# Shaping a nanobody against bacterial thioredoxin

A tryptophan sits on a surface loop of bacterial thioredoxin, just ahead of the cysteine pair with which this small protein reduces disulfide bonds. Thioredoxin was the target here, and the binder was a 114-residue nanobody (VHH). Binding was never measured, and every structure and outcome below came from computational prediction.

Target sequence: MSSELIVHTSDAAFEKDVLNADIPVLLDFWAPWCGPCKMIAPILDDIAAEFEGRLKVVKLNIDDNEATPSRFGVRGIPTLMVFKNGEVVATKVGALAKGQLTAFVEASIA

Starting nanobody: QVQLVETGGGLVQPGGSLRLSCTASGFDSSYQYMTWYRQAPGKQRELVAVISTFDNTTNYTDSVRGRFTISRDNTKNMVYLQMNSLKPEDTAVYYCNVFGNSSWGQGTQVTVSS

Predicted complex (target, then binder):
Amino acid sequence: MSSELIVHTSDAAFEKDVLNADIPVLLDFWAPWCGPCKMIAPILDDIAAEFEGRLKVVKLNIDDNEATPSRFGVRGIPTLMVFKNGEVVATKVGALAKGQLTAFVEASIA
Amino acid sequence: QVQLVETGGGLVQPGGSLRLSCTASGFDSSYQYMTWYRQAPGKQRELVAVISTFDNTTNYTDSVRGRFTISRDNTKNMVYLQMNSLKPEDTAVYYCNVFGNSSWGQGTQVTVSS
């Protein structure tokens, strides 16, 4: 199941899971009450499988984790960020169709 | 960047009601959610309610669902929390914020005690 490739991080684990990762990270800021977040969840599962070994897909639930969204200026969800070597290299706010999200990832990790 | 001022707290008996108000100075349309949190002594701050600034959809933590109502004034940068059927476990300092803002107000104390 591709959903088992998704890492669920927290404010406490964020440095380990995202900033210190060995490969690029696609970070999804989401909440269970966010309809558009739920719409992209299966797309993120597909991305995790398709990019296995080249991309780490990480999710942060903002209900329980207020510090990291504030640190990165996240004011809306879903927000997708790509990290390379501990730094943000791309940001997308809002839900995307699979083709758009795939293109966003490929452009960001190139 | 956004400064928050909470008012409306007080001492109330179980079963009572209070209405909290929050002014969000510096708020603009880049902030997509307004929130209420609470913090009881010795506990972590917890989310209570959220309202979307886009379409006013709301959500609540389970312990307050059906008793609390979040609302906002579209013409003013204000958010409200109507608290009905108050219980002793609702005793806390209540804080408002806008999602993504790192500054916090002083909060407003709500005490539910017989």

Residues are numbered sequentially along each chain, without an antibody numbering scheme. Each round made one substitution in the current lead, meaning the best design up to that point. The starting nanobody, which had no reliably placed position on the target, was the first to hold that role.

## Round 1: Q32N

It was through Q32N that the binder's CDR1 was modified, and its predicted affinity fell. Asparagine kept the amide of glutamine on a side chain one carbon shorter. Neither version settled into a dependable pose, so the decline could not be traced to a contact. Q32 stayed.

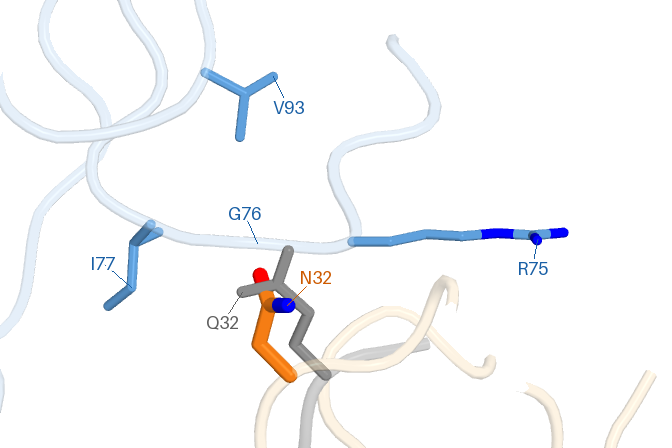
Q32N beside target R75, G76, I77 and V93, with the old side chain in gray, the new one in orange and target residues in blue. Dashes in these pictures mark polar contacts in a single prediction; the text follows the consensus of the predictions, so the two can differ.

## Round 2: Y31L

Introducing Y31L, one position earlier in CDR1, brought a decline in predicted binding. Leucine retained hydrophobic bulk but gave up the aromatic ring and its hydroxyl. The binder's placement remained uncertain, leaving it unclear which loss mattered, and the tyrosine was kept.

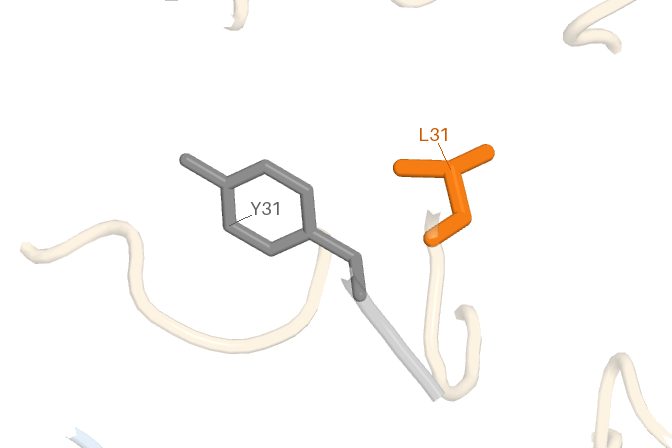
Y31L with the two designs superimposed and no target residue near enough to draw.

## Round 3: S30H

Relative to the current lead, S30H weakened the modelled association with the target. It replaced a small CDR1 hydroxyl with a much larger imidazole ring. No trustworthy interface emerged to explain the result, and the substitution was dropped.

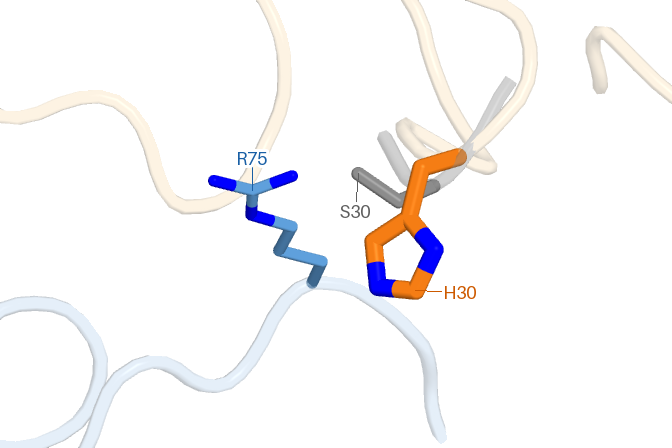
S30H shown with target R75.

## Round 4: Y31D

Given Y31D, predicted binding dropped. This put a short, negatively charged side chain in place of the CDR1 aromatic ring, again without a well-defined pose. Both a hydrophobic and an acidic replacement had now fared worse than tyrosine, which remained.

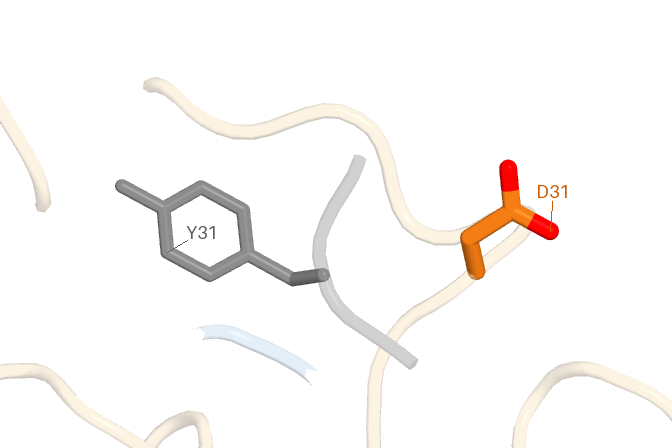
Y31D in an overlay of both designs, with no target residue within drawing range.

## Round 5: S30V

The S30V variant's engagement with the target was predicted to fade. Valine is branched and cannot form side-chain hydrogen bonds. Like histidine, it was bulkier than serine and lacked the hydroxyl, although the unresolved pose made either explanation speculative. S30 was retained.

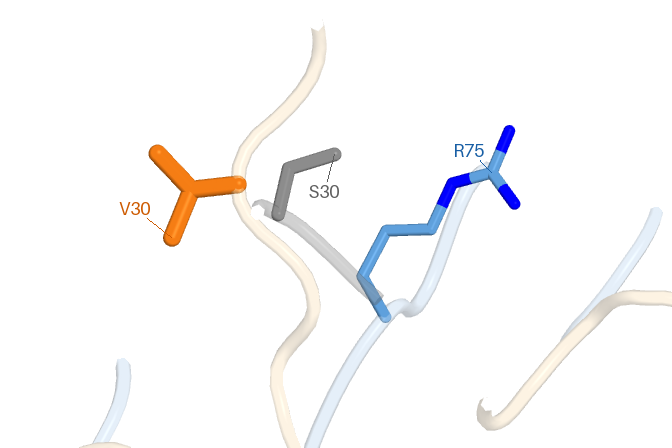
S30V alongside target R75.

## Round 6: Y31R

Set against the current lead, Y31R roughly matched it in predicted binding. Arginine shares tyrosine's long reach and has a flat, hydrogen-bonding end, which may be why it was tolerated where leucine and aspartate were not. The pose was still too uncertain to check that idea, and the lead did not change.

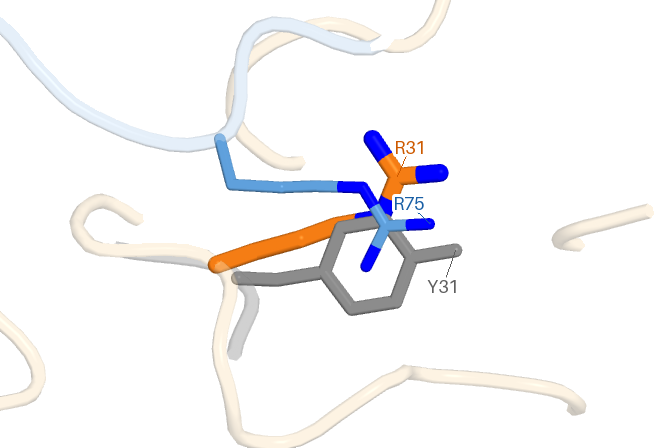
Y31R and target R75.

## Round 7: G100S

With G100S, the modification moved to CDR3, and predicted affinity fell. Glycine permits backbone angles that other residues adopt with difficulty, so serine may have constrained the loop. There were no reliable contacts before or after to support that inference. G100 was kept.

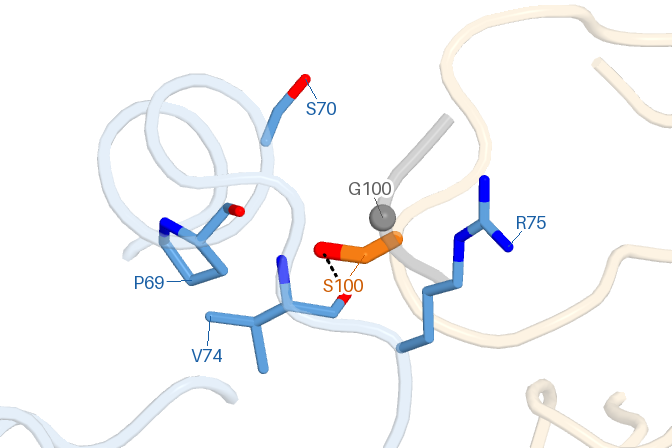
G100S near target P69, S70, V74 and R75.

## Round 8: Y33I

Introducing Y33I in CDR1 produced no real shift in predicted binding. The starting tyrosine had no dependable placement, whereas the isoleucine rested against target W33, the tryptophan beside the cysteines, and target I77. Those nonpolar partners suited a hydrocarbon side chain, but the contacts brought no overall gain. The binder kept Y33.

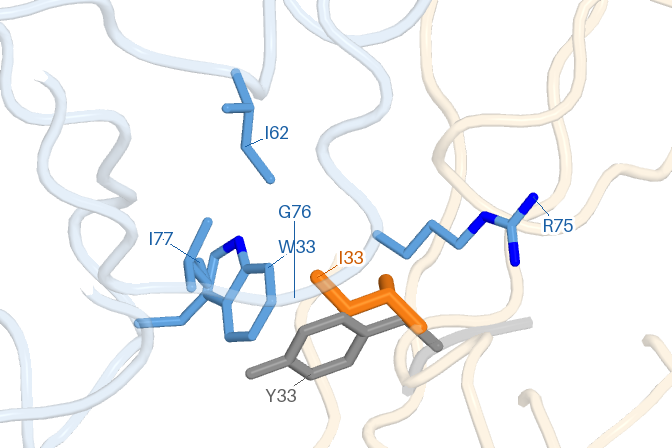
Y33I among target W33, I62, R75, G76 and I77.

## Round 9: N59Y

Relative to the current lead, N59Y in CDR2 strengthened the predicted association. The design with asparagine had lacked a settled pose, while the new tyrosine lay against target W33. An exposed indole offers a broad surface that an aromatic ring can cover better than a small amide can, and this probably helped to locate the binder. The N59Y design became the lead.

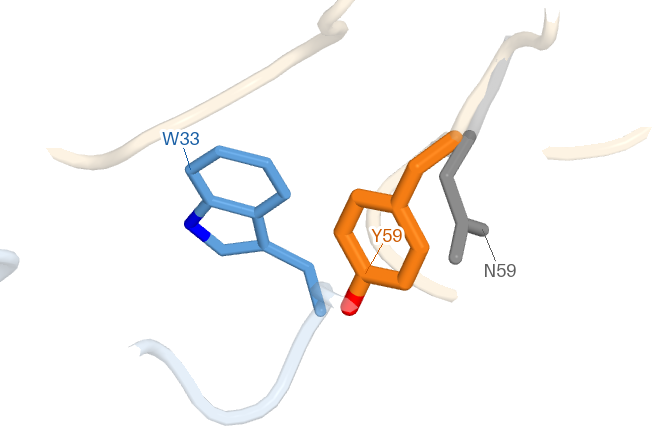
N59Y with target W33, the two designs superimposed.

## Round 10: F99V

Predicted binding rose with F99V in CDR3. The phenylalanine had touched target I62, P69, V74, R75, G76 and I77. The smaller valine kept I62 and R75, left the others and picked up target W33.

The interface changed elsewhere too. Binder Y37, in the framework, gained a hydrogen bond to target D63, and binder S102 gained one to target S70, while binder Y33 lost its hydrogen bond to the backbone of target I77. A plausible reading was that removing the large ring let the nanobody seat differently while keeping a hydrophobic contact. F99V was carried forward with N59Y.

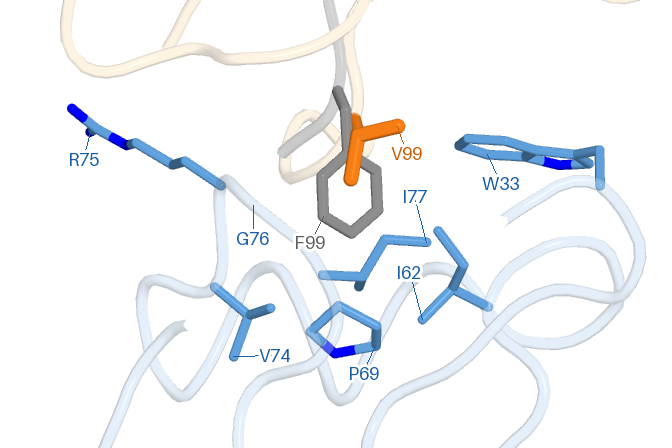
F99V surrounded by target W33, I62, P69, V74, R75, G76 and I77.

## Round 11: Y31D

Tried again in this new background, Y31D was predicted to weaken engagement sharply. In the current lead, binder Y31 both hydrogen-bonded to target R75 and lay against it. With aspartate, the binder no longer had a credible pose.

An acid near an arginine might look attractive, but aspartate has neither the reach nor the flat surface of tyrosine. Together with the earlier decline for leucine and tolerance of arginine, this suggested that length and shape mattered more than charge here. Y31 stayed.

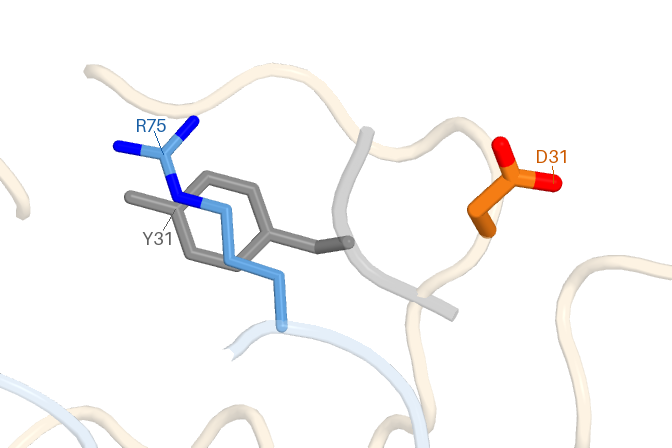
Y31D with target R75, shown in an overlay of the two designs.

## Round 12: Q32F

Against the current lead, Q32F fell far short in predicted binding. Binder Q32 had made a backbone-to-backbone hydrogen bond with target R75 and nestled against R75 and G76. The phenylalanine variant could not be placed reliably.

Phenylalanine can in principle make the same backbone bond, but only if its side chain lets the two chains approach. Since the shorter asparagine had also done worse, glutamine may have offered a suitable combination of length and flexibility. It was retained.

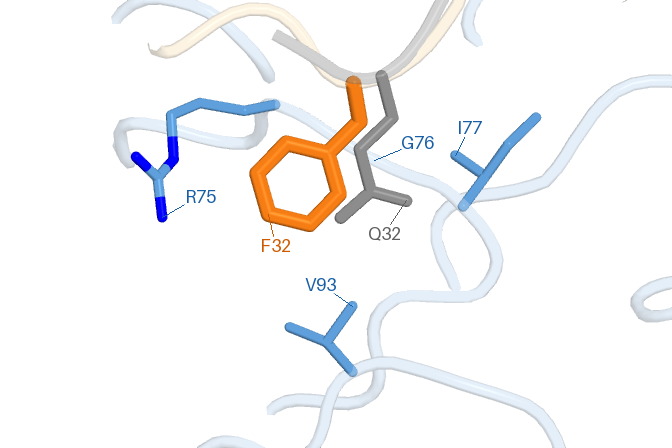
Q32F next to target R75, G76, I77 and V93.

## Round 13: V99N

When CDR3 was modified through V99N, predicted affinity fell steeply. Valine had been in contact with target W33, I62 and R75, and with asparagine the pose became uncertain. The two side chains are similar in size, so polarity was the likelier cause: an amide is costly to bury against nonpolar surfaces. Across phenylalanine, valine and asparagine, the position appeared to favor something both compact and hydrophobic. V99 remained.

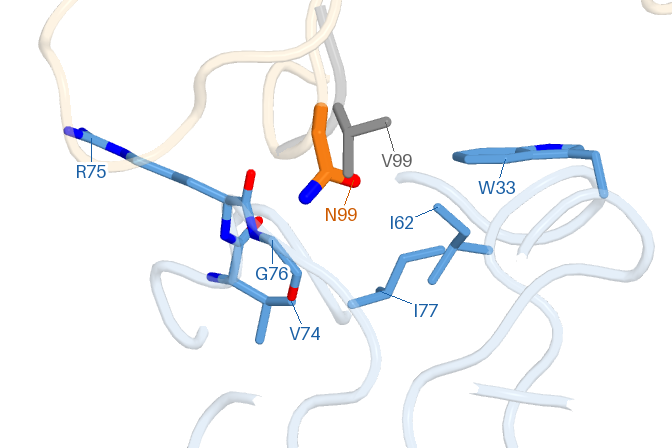
V99N in superimposed designs, with target W33, I62, V74, R75, G76 and I77.

## Round 14: V50A

Introducing V50A in CDR2 gave an improvement in predicted binding. Valine and alanine both touched target W33, so the identity of the partner did not explain the gain. Trimming the side chain to a methyl group may have given the indole more room while preserving a nonpolar contact. V50A joined N59Y and F99V in the lead.

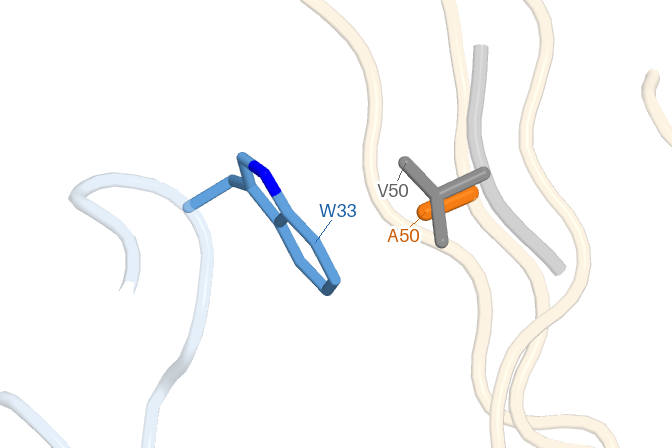
V50A beside target W33.

## Round 15: S52D

Compared with the current lead, S52D in CDR2 strengthened the modelled association. Neither serine nor aspartate made a persistent contact with the target, and the only change noted elsewhere was that binder Q32 stopped packing against target R75. The contacts therefore did not account for the improvement, though an effect on loop shape or overall charge was possible. S52D was carried forward.

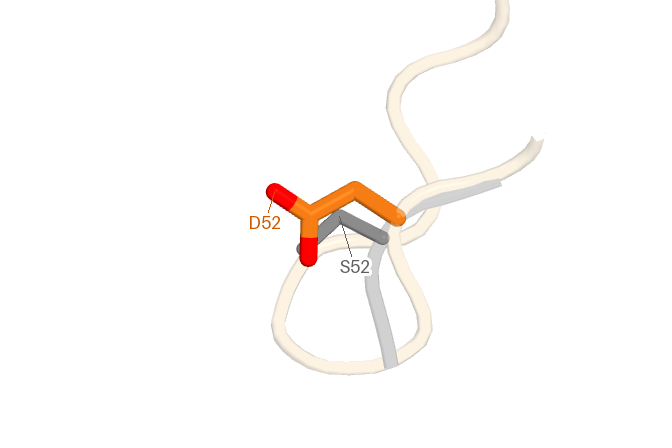
S52D, with no target residue close enough to appear.

## Round 16: D28L

With D28L in CDR1, predicted binding dropped. Binder D28 had formed a salt bridge with target R75, which the leucine only grazed. Binder Y31 also lost its hydrogen bond to R75, and binder Y37 lost its packing against target D63. The carboxylate may have held the arginine in position for other partners, so that removing it disturbed more than one interaction. D28 was kept.

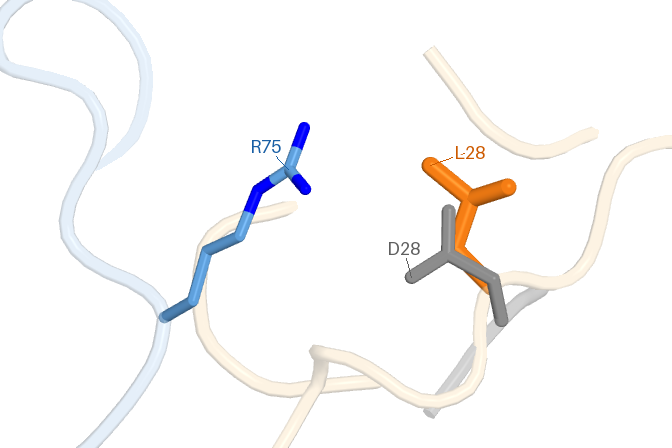
D28L shown with target R75.

## The resulting design

The best design was the one from round 15, carrying V50A, S52D, N59Y and F99V. It was predicted to bind far better than the starting nanobody, and its modelled interface was well defined.

Final nanobody: QVQLVETGGGLVQPGGSLRLSCTASGFDSSYQYMTWYRQAPGKQRELVAAIDTFDNTTYYTDSVRGRFTISRDNTKNMVYLQMNSLKPEDTAVYYCNVVGNSSWGQGTQVTVSS

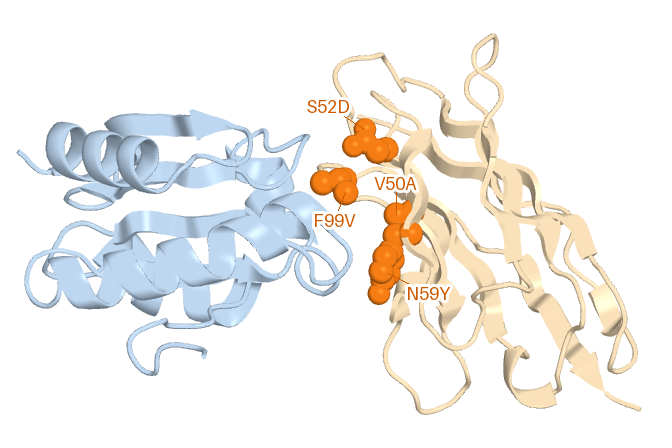
The whole final complex, with the target in pale blue, the binder in pale orange and the side chains that differ from the start as orange spheres.

## What the predictions favor against this thioredoxin

The predictions favored a hydrophobic surround for target W33, supplied by binder Y33, L47, A50, Y59 and V99. Binder Y33 also reached target I77, and V99 reached target I62. Size mattered in both directions, with an aromatic ring preferred at binder position 59 but small nonpolar side chains at 50 and 99.

Target R75 called for polar partners from CDR1. Binder D28 provided a salt bridge, S30 and Y31 provided hydrogen bonds, and Q32 paired with its backbone while touching target G76. All of these were present from the start, and no replacement tried improved on them.

The target's acidic residues were met largely by the framework. Binder Y37 hydrogen-bonded to target D63, while target E66 received a salt bridge from binder R45, a hydrogen bond from W104 and packing from S102. These binder positions were never varied, so their importance rested on the modelled structure alone. Aspartate was favored over serine at binder position 52, for reasons that remained unclear.

On the binder, the predictions argued against a bulky ring or a polar amide at 99, leucine in place of the acid at 28, and histidine or valine at 30. They also disfavored leucine or aspartate at 31, asparagine or phenylalanine at 32, and serine in place of G100. Overall, they favored closely fitted nonpolar side chains around target W33 and an intact polar network around target R75.